The target is serine O-acetyltransferase from Bacillota.

Target sequence: MSDLLIARARAALFEVIDPELGINIVDLGLVYDVQVNDDHATIKMTLTTPGCPLHDSIKNGVKSRLMLIDGINHVTVNLVWEPAWTPANMSSRALEKLS

Starting minibinder sequence: SAFMRFLRALKRQIRRQAIAVLRMARRFLRIARGARNRRETRRSIRIVERLKRRLRAVKVLLSKFLRLTEIKVYIAYKKLLRIIERERRQ

All structures and changes in binding described here are computed predictions, and none has been checked by experiment.

What happens when the binder's Phe6 goes to Tyr, Ile14 to Thr and Ala57 to Gly? The variant ranks about the same, so the starting sequence remains the working design. None of the original residues holds a steady contact with the target, and the new Tyr6 only grazes the target's Glu20.

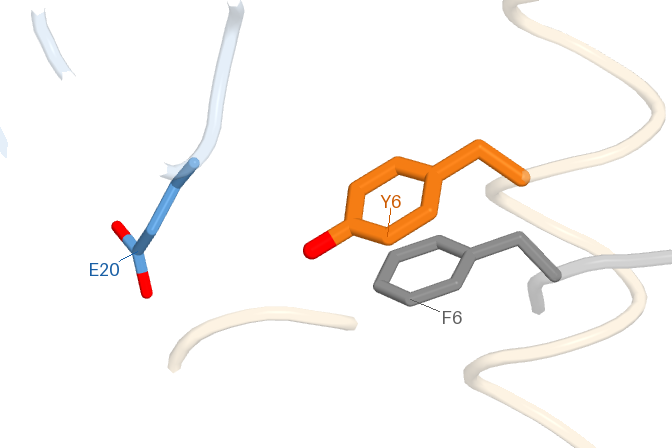
Phe6 to Tyr near Glu20, with the old side chain in gray, the new in orange and target residues in blue. In every panel, a dashed line is a polar contact in that particular model; the text goes by what most predictions agree on, which may be fewer bonds.

How does the binder fare with Ala20 to Arg in helix 1, Lys52 to Glu in helix 2 and Leu62 to Thr in a loop? It is predicted to bind far better and becomes the working design. None of these positions contacts the target steadily, before or after. The pose shifts, however, bringing the binder's Leu10 against the target's Gly51 and its Ile71 against Leu98. The benefit is presumably indirect and cannot be assigned to one mutation.

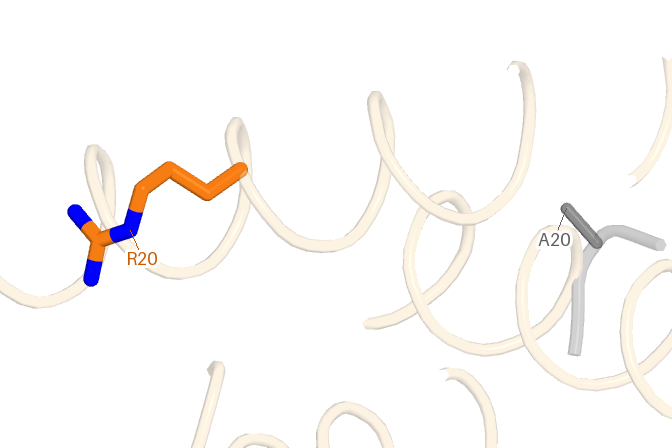
Ala20 to Arg, with the binders overlaid and no target residue near enough to draw.

What follows from Gln13 to Glu, Leu29 to Arg and Glu52 to Lys? This variant ranks far lower and is dropped. It cannot be placed reliably on the target. Only Gln13 had a steady contact, with the target's Pro50, but the contacts do not reveal which mutation is responsible.

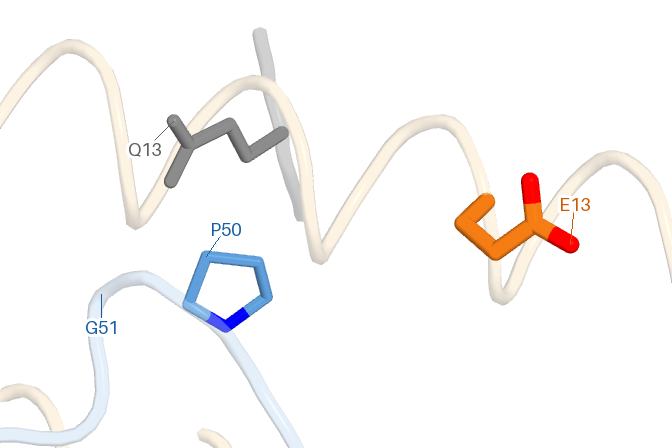
Gln13 to Glu, overlaid on the earlier pose near the target's Pro50 and Gly51.

In helix 3, what is the effect of Ser63 to Gln, Glu70 to Arg and Ile71 to Val? The result ranks far worse, and its position on the target is uncertain. In the working design, Ser63 brushes the target's Glu20 and Thr49, Glu70 rests on Pro87, and Ile71 nestles among Leu21, Trp85, Pro87, Met90 and Leu98. The smaller valine may underfill that hydrophobic patch, though the charge reversal beside it could also matter.

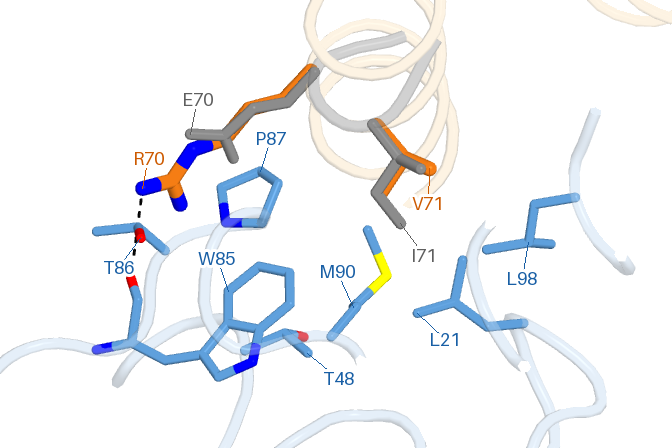
Ile71 to Val and Glu70 to Arg, with the target's Leu21, Trp85, Pro87, Met90 and Leu98.

And Arg67 to Ile, Leu68 to Ile and Tyr74 to Glu, in the same helix? The variant is predicted to bind far worse. No dependable pose emerges. Arg67 had formed salt bridges with the target's Asp18 and Glu20 and a hydrogen bond to Thr48, which an isoleucine side chain cannot supply. Leu68 lay against Leu21, and Tyr74 covered Pro87, Ala88 and Leu95, a nonpolar surface likely to suit glutamate poorly.

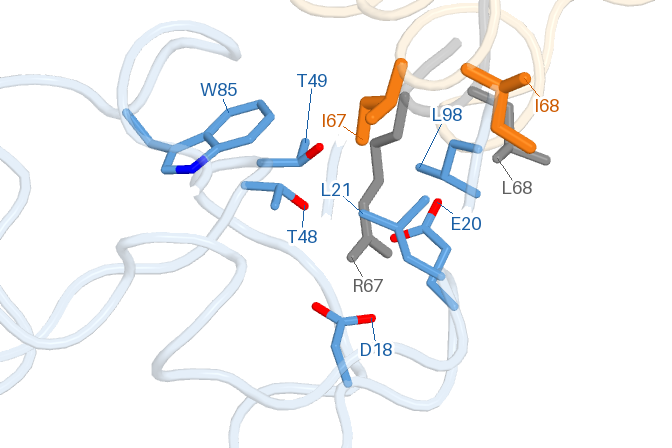
Arg67 to Ile and Leu68 to Ile, with the target's Asp18, Glu20, Leu21 and Thr48.

What does Lys64 to Phe do by itself? It ranks lower, so lysine stays. Both side chains lie against the target's Glu20, but the ring offers no positive charge to complement it. The binder's Leu68 also loses contact with the target's Leu21, which may add to the cost.

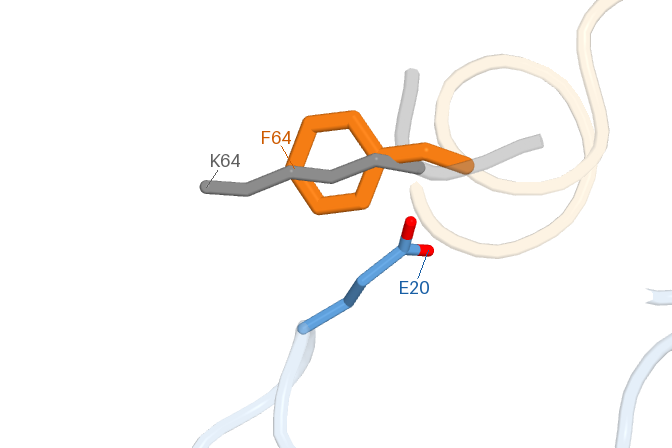
Lys64 to Phe beside the target's Glu20.

How do Gln13 to Trp, Arg67 to Asn and Tyr74 to Met work together? The combination ranks far worse and has no well-defined placement. Asparagine is short and neutral, so it cannot reproduce the salt bridges of Arg67. Methionine lacks the flat ring that lay over the target's Pro87, and tryptophan adds bulk where Gln13 met Pro50. Any of these could contribute.

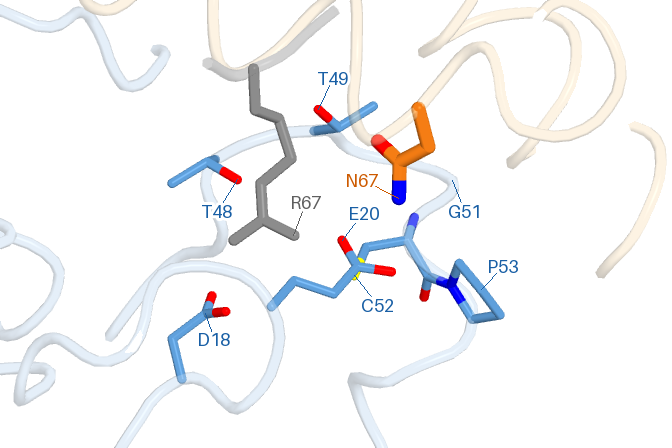
Arg67 to Asn, overlaid on the earlier pose near the target's Asp18, Glu20 and Thr48.

Where do Leu10 to Ile, Ser63 to Asp and Lys78 to Gly leave the design? They leave it ranked far lower and are discarded. Ile10 still meets the target's Gly51, Asp63 gains a hydrogen bond to Thr49, and only a faint touch of Lys78 on Leu95 disappears. Those contacts do not explain the drop. Possibly aspartate repels the target's nearby Glu20, or glycine loosens helix 3.

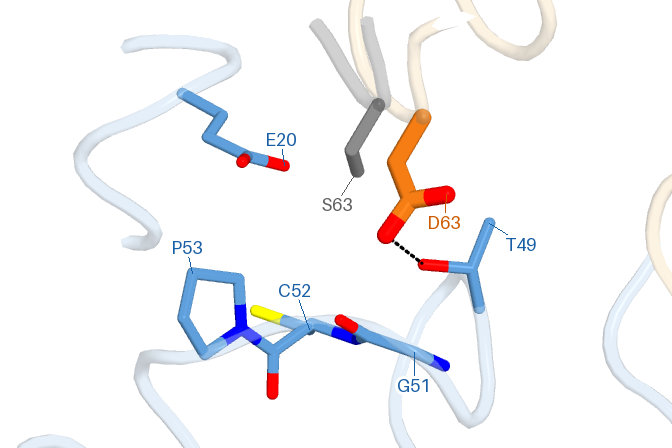
Ser63 to Asp near the target's Glu20 and Thr49.

What about Ile75 to Val alone? Predicted binding is worse, and isoleucine is kept. Ile75 sits against the target's Leu98, whereas valine meets Ser99 instead. Removing a single carbon appears to cost a useful hydrophobic contact.

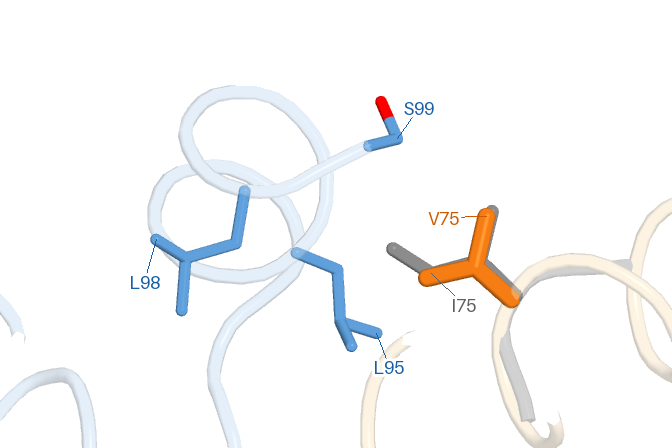
Ile75 to Val, with the target's Leu95, Leu98 and Ser99.

What comes of Arg67 to His, Glu70 to Asp and Lys72 to Arg? The variant ranks far worse, with no trustworthy docking position. The swaps look conservative, but histidine is shorter than arginine and mostly uncharged, probably a poor partner for the target's Asp18 and Glu20. Aspartate also has less reach toward Pro87, while Lys72 had only skimmed Leu98.

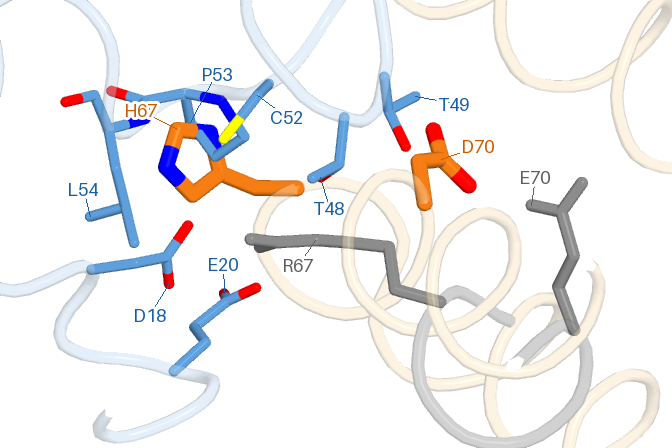
Arg67 to His and Glu70 to Asp, overlaid on the earlier pose near the target's Asp18, Glu20 and Thr48.

How does the design respond to Lys64 to Arg, Leu68 to Trp and Ile75 to His? It is predicted to bind far worse, so all are set aside. Arg64 hardly reaches the target's Glu20. Trp68 spans Leu21 and Leu98, while His75 leaves Leu98 for Leu95 and Ser99. The rings may fit this surface less well than the aliphatic side chains they replace, despite making new contacts.

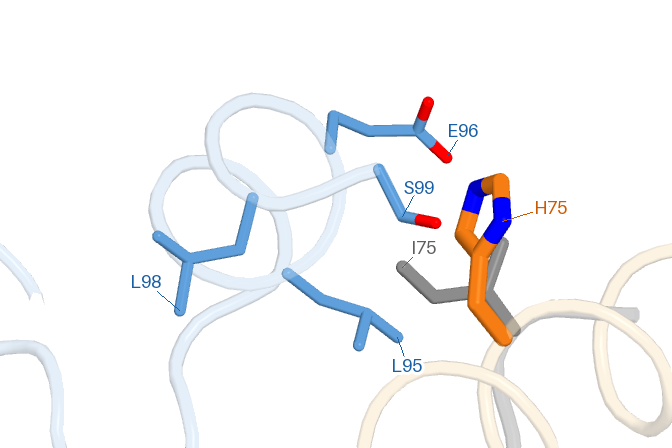
Ile75 to His, with the target's Leu95, Leu98 and Ser99.

What happens with Gln13 to Glu on its own? The variant ranks higher and becomes the working design. Position 13 gives up its contact with the target's Pro50, the binder's Phe6 replaces Leu10 against Gly51, and Ser63 gains a hydrogen bond to Thr49. The benefit seems to come from this resettling. It also suggests that the earlier variant containing Glu13 suffered from Leu29 to Arg, Glu52 to Lys or the combination.

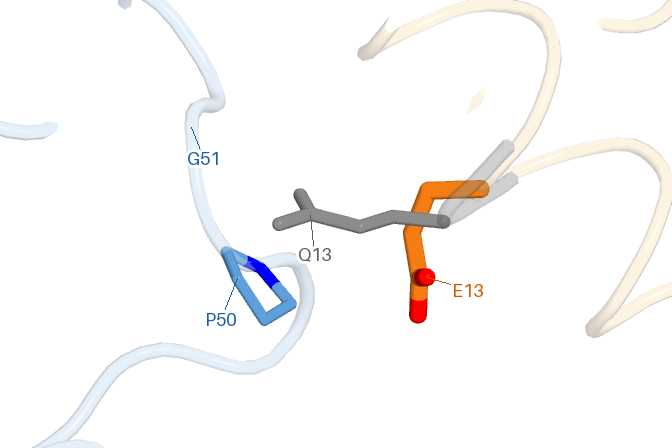
Gln13 to Glu near the target's Pro50 and Gly51.

What is the result of Lys64 to Tyr, Lys72 to Leu and Ile75 to Trp? This set ranks far lower and cannot be positioned with confidence. Tyrosine removes the positive charge beside the target's Glu20, and Lys72 had been only marginally involved. Tryptophan may be too large for the site where Ile75 now meets Leu95, Leu98 and Ser99.

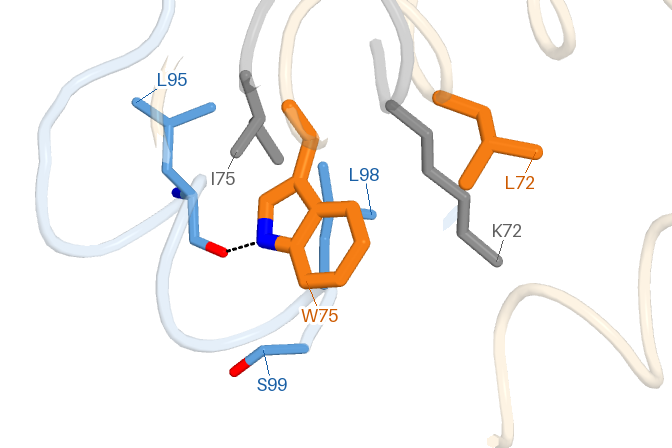
Ile75 to Trp and Lys72 to Leu, with the target's Leu95, Leu98 and Ser99.

In helix 1, what do Phe3 to His, Glu13 to Lys and Arg20 to Ala bring? They rank worse together and are not kept. The only new contact at these positions is a light one between Lys13 and the target's Pro50, which explains little. The variant does remove the helpful Glu13, along with an arginine from an earlier improvement.

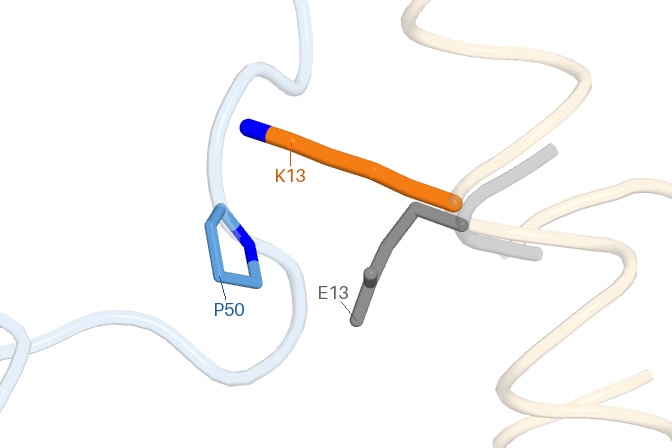
Glu13 to Lys near the target's Pro50.

What does Tyr74 to Ala do alone? The binder is predicted to bind far worse, and its pose becomes unreliable. Alanine's methyl group cannot cover the target's Pro87, Ala88 and Leu95 as the ring did. With nothing else changed, this is good evidence that Tyr74 anchors the modelled interface.

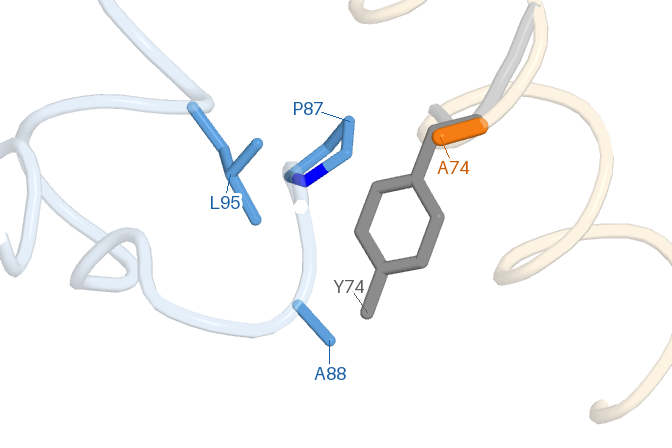
Tyr74 to Ala, overlaid on the earlier pose near the target's Pro87, Ala88 and Leu95.

How about Ala9 to Arg in helix 1, Gly34 to Asn in a loop and Ala35 to Arg in helix 2? The variant ranks far higher and takes over as the working design. These positions have no steady target contact in either form. Elsewhere, the binder's Phe3 settles on the target's Gly51, and Phe6 moves from Gly51 to Thr49 and Pro50. Helix 1 may be better seated, though no single mutation can take the credit.

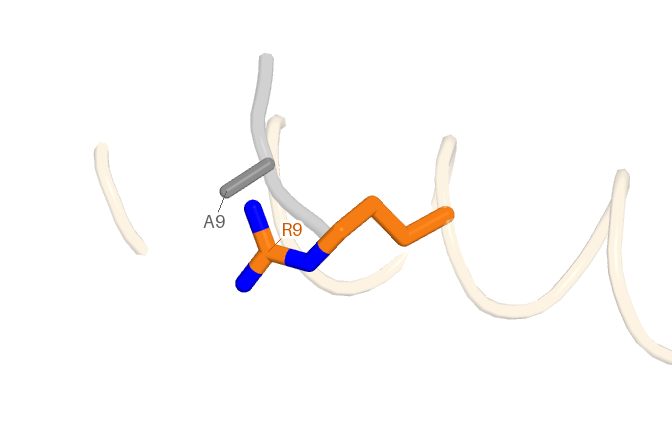
Ala9 to Arg, with the binders overlaid and no target residue near enough to draw.

What follows from Leu68 to Tyr, Glu70 to Lys and Ile71 to Val? The variant ranks far worse and finds no convincing placement. Tyrosine puts a bulky ring where Leu68 now touches the target's Leu21 and Leu98. As in an earlier variant, a smaller residue at 71 comes with a positive charge at 70, so their effects remain entangled.

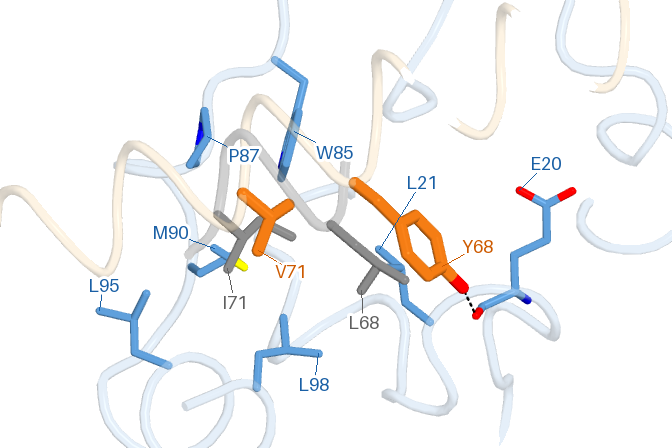
Ile71 to Val and Leu68 to Tyr, with the target's Leu21, Trp85, Met90 and Leu98.

What do Phe3 to Ser, Leu7 to Tyr and Glu70 to His change? Predicted binding is worse, and the working design stands. Phe3 lay on the target's Gly51 and Cys52, whereas serine just brushes Gly51. Tyr7 leans on Thr49, and His70 keeps the Pro87 contact. The binder's Arg67 trades hydrogen bonds to Thr49 and the Thr48 backbone for salt bridges to Asp18 and Glu20, and Ser63 stops resting against Thr49. The gains apparently fail to offset the losses.

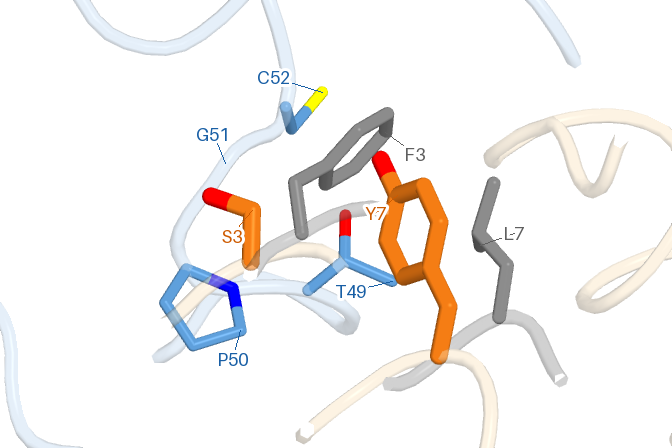
Phe3 to Ser and Leu7 to Tyr, with the target's Thr49, Pro50, Gly51 and Cys52.

How does the binder fare with Phe3 to Ser, Arg67 to Pro and Ile75 to Val? It ranks far lower, and the mutations are dropped. Ser3 has no steady contact, and Val75 keeps the target's Ser99 but loses Leu95 and Leu98. Pro67 still touches Thr48, without arginine's hydrogen bonds or its contact with Trp85, and may distort helix 3. The binder's Ser63 also loses its hydrogen bond to Thr49.

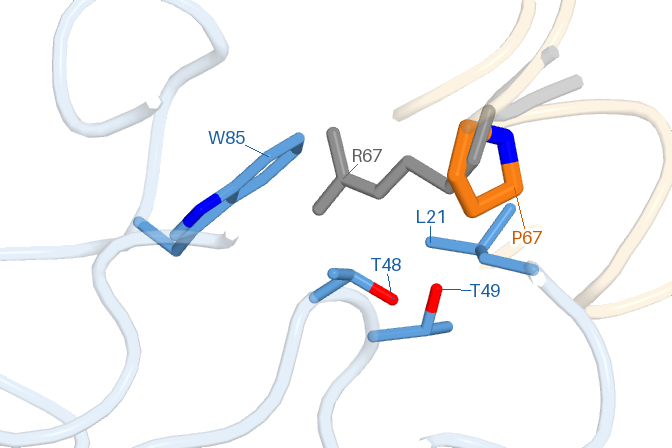
Arg67 to Pro, with the target's Leu21, Thr48, Thr49 and Trp85.

The best design overall carries Ala9 to Arg, Gln13 to Glu, Ala20 to Arg, Gly34 to Asn, Ala35 to Arg, Lys52 to Glu and Leu62 to Thr. It ranks far better than the start, and its interface is predicted with confidence.

Final sequence: SAFMRFLRRLKREIRRQAIRVLRMARRFLRIARNRRNRRETRRSIRIVERLERRLRAVKVLTSKFLRLTEIKVYIAYKKLLRIIERERRQ

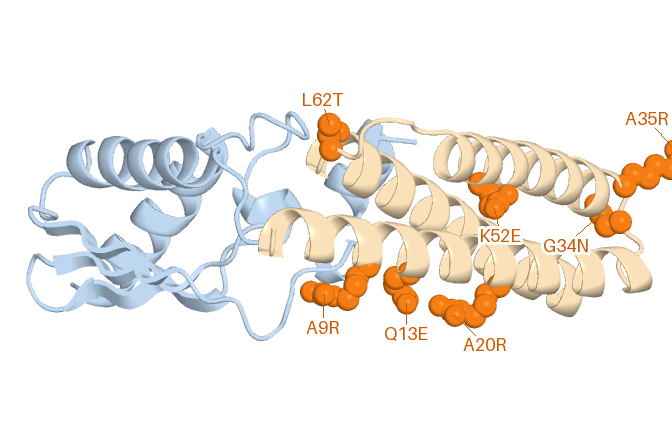
The final complex, with the target pale blue, the binder pale orange and side chains that differ from the start as orange spheres.

For this target, the predictions favor an interface carried by the binder's helix 3. Its hydrophobic part has Leu68 and Ile71 against the target's Leu21 and Leu98, with Ile71 also reaching Trp85, Pro87 and Met90. A broad aromatic side chain at 74 covers Pro87, Ala88 and Leu95, a full-sized isoleucine at 75 meets both Leu95 and Leu98, and Glu70 flanks Pro87.

At the polar end, the favored binder residues are a small, neutral Ser63 bonding to the target's Glu20 and Thr49, a positive Lys64 beside Glu20, and a long Arg67 bonding to Thr48 and Thr49. From helix 1, Phe3 and Phe6 cover the target's loop from Thr49 to Cys52.

The predictions most clearly disfavor shrinking Tyr74 or Ile75 and replacing Lys64 with phenylalanine. Replacing Arg67, shrinking Phe3 or Ile71, and putting rings at 68 or 75 also look unfavorable, though these occur only alongside other mutations. The predicted gains come from preserving these contact residues and changing positions that end up outside the interface.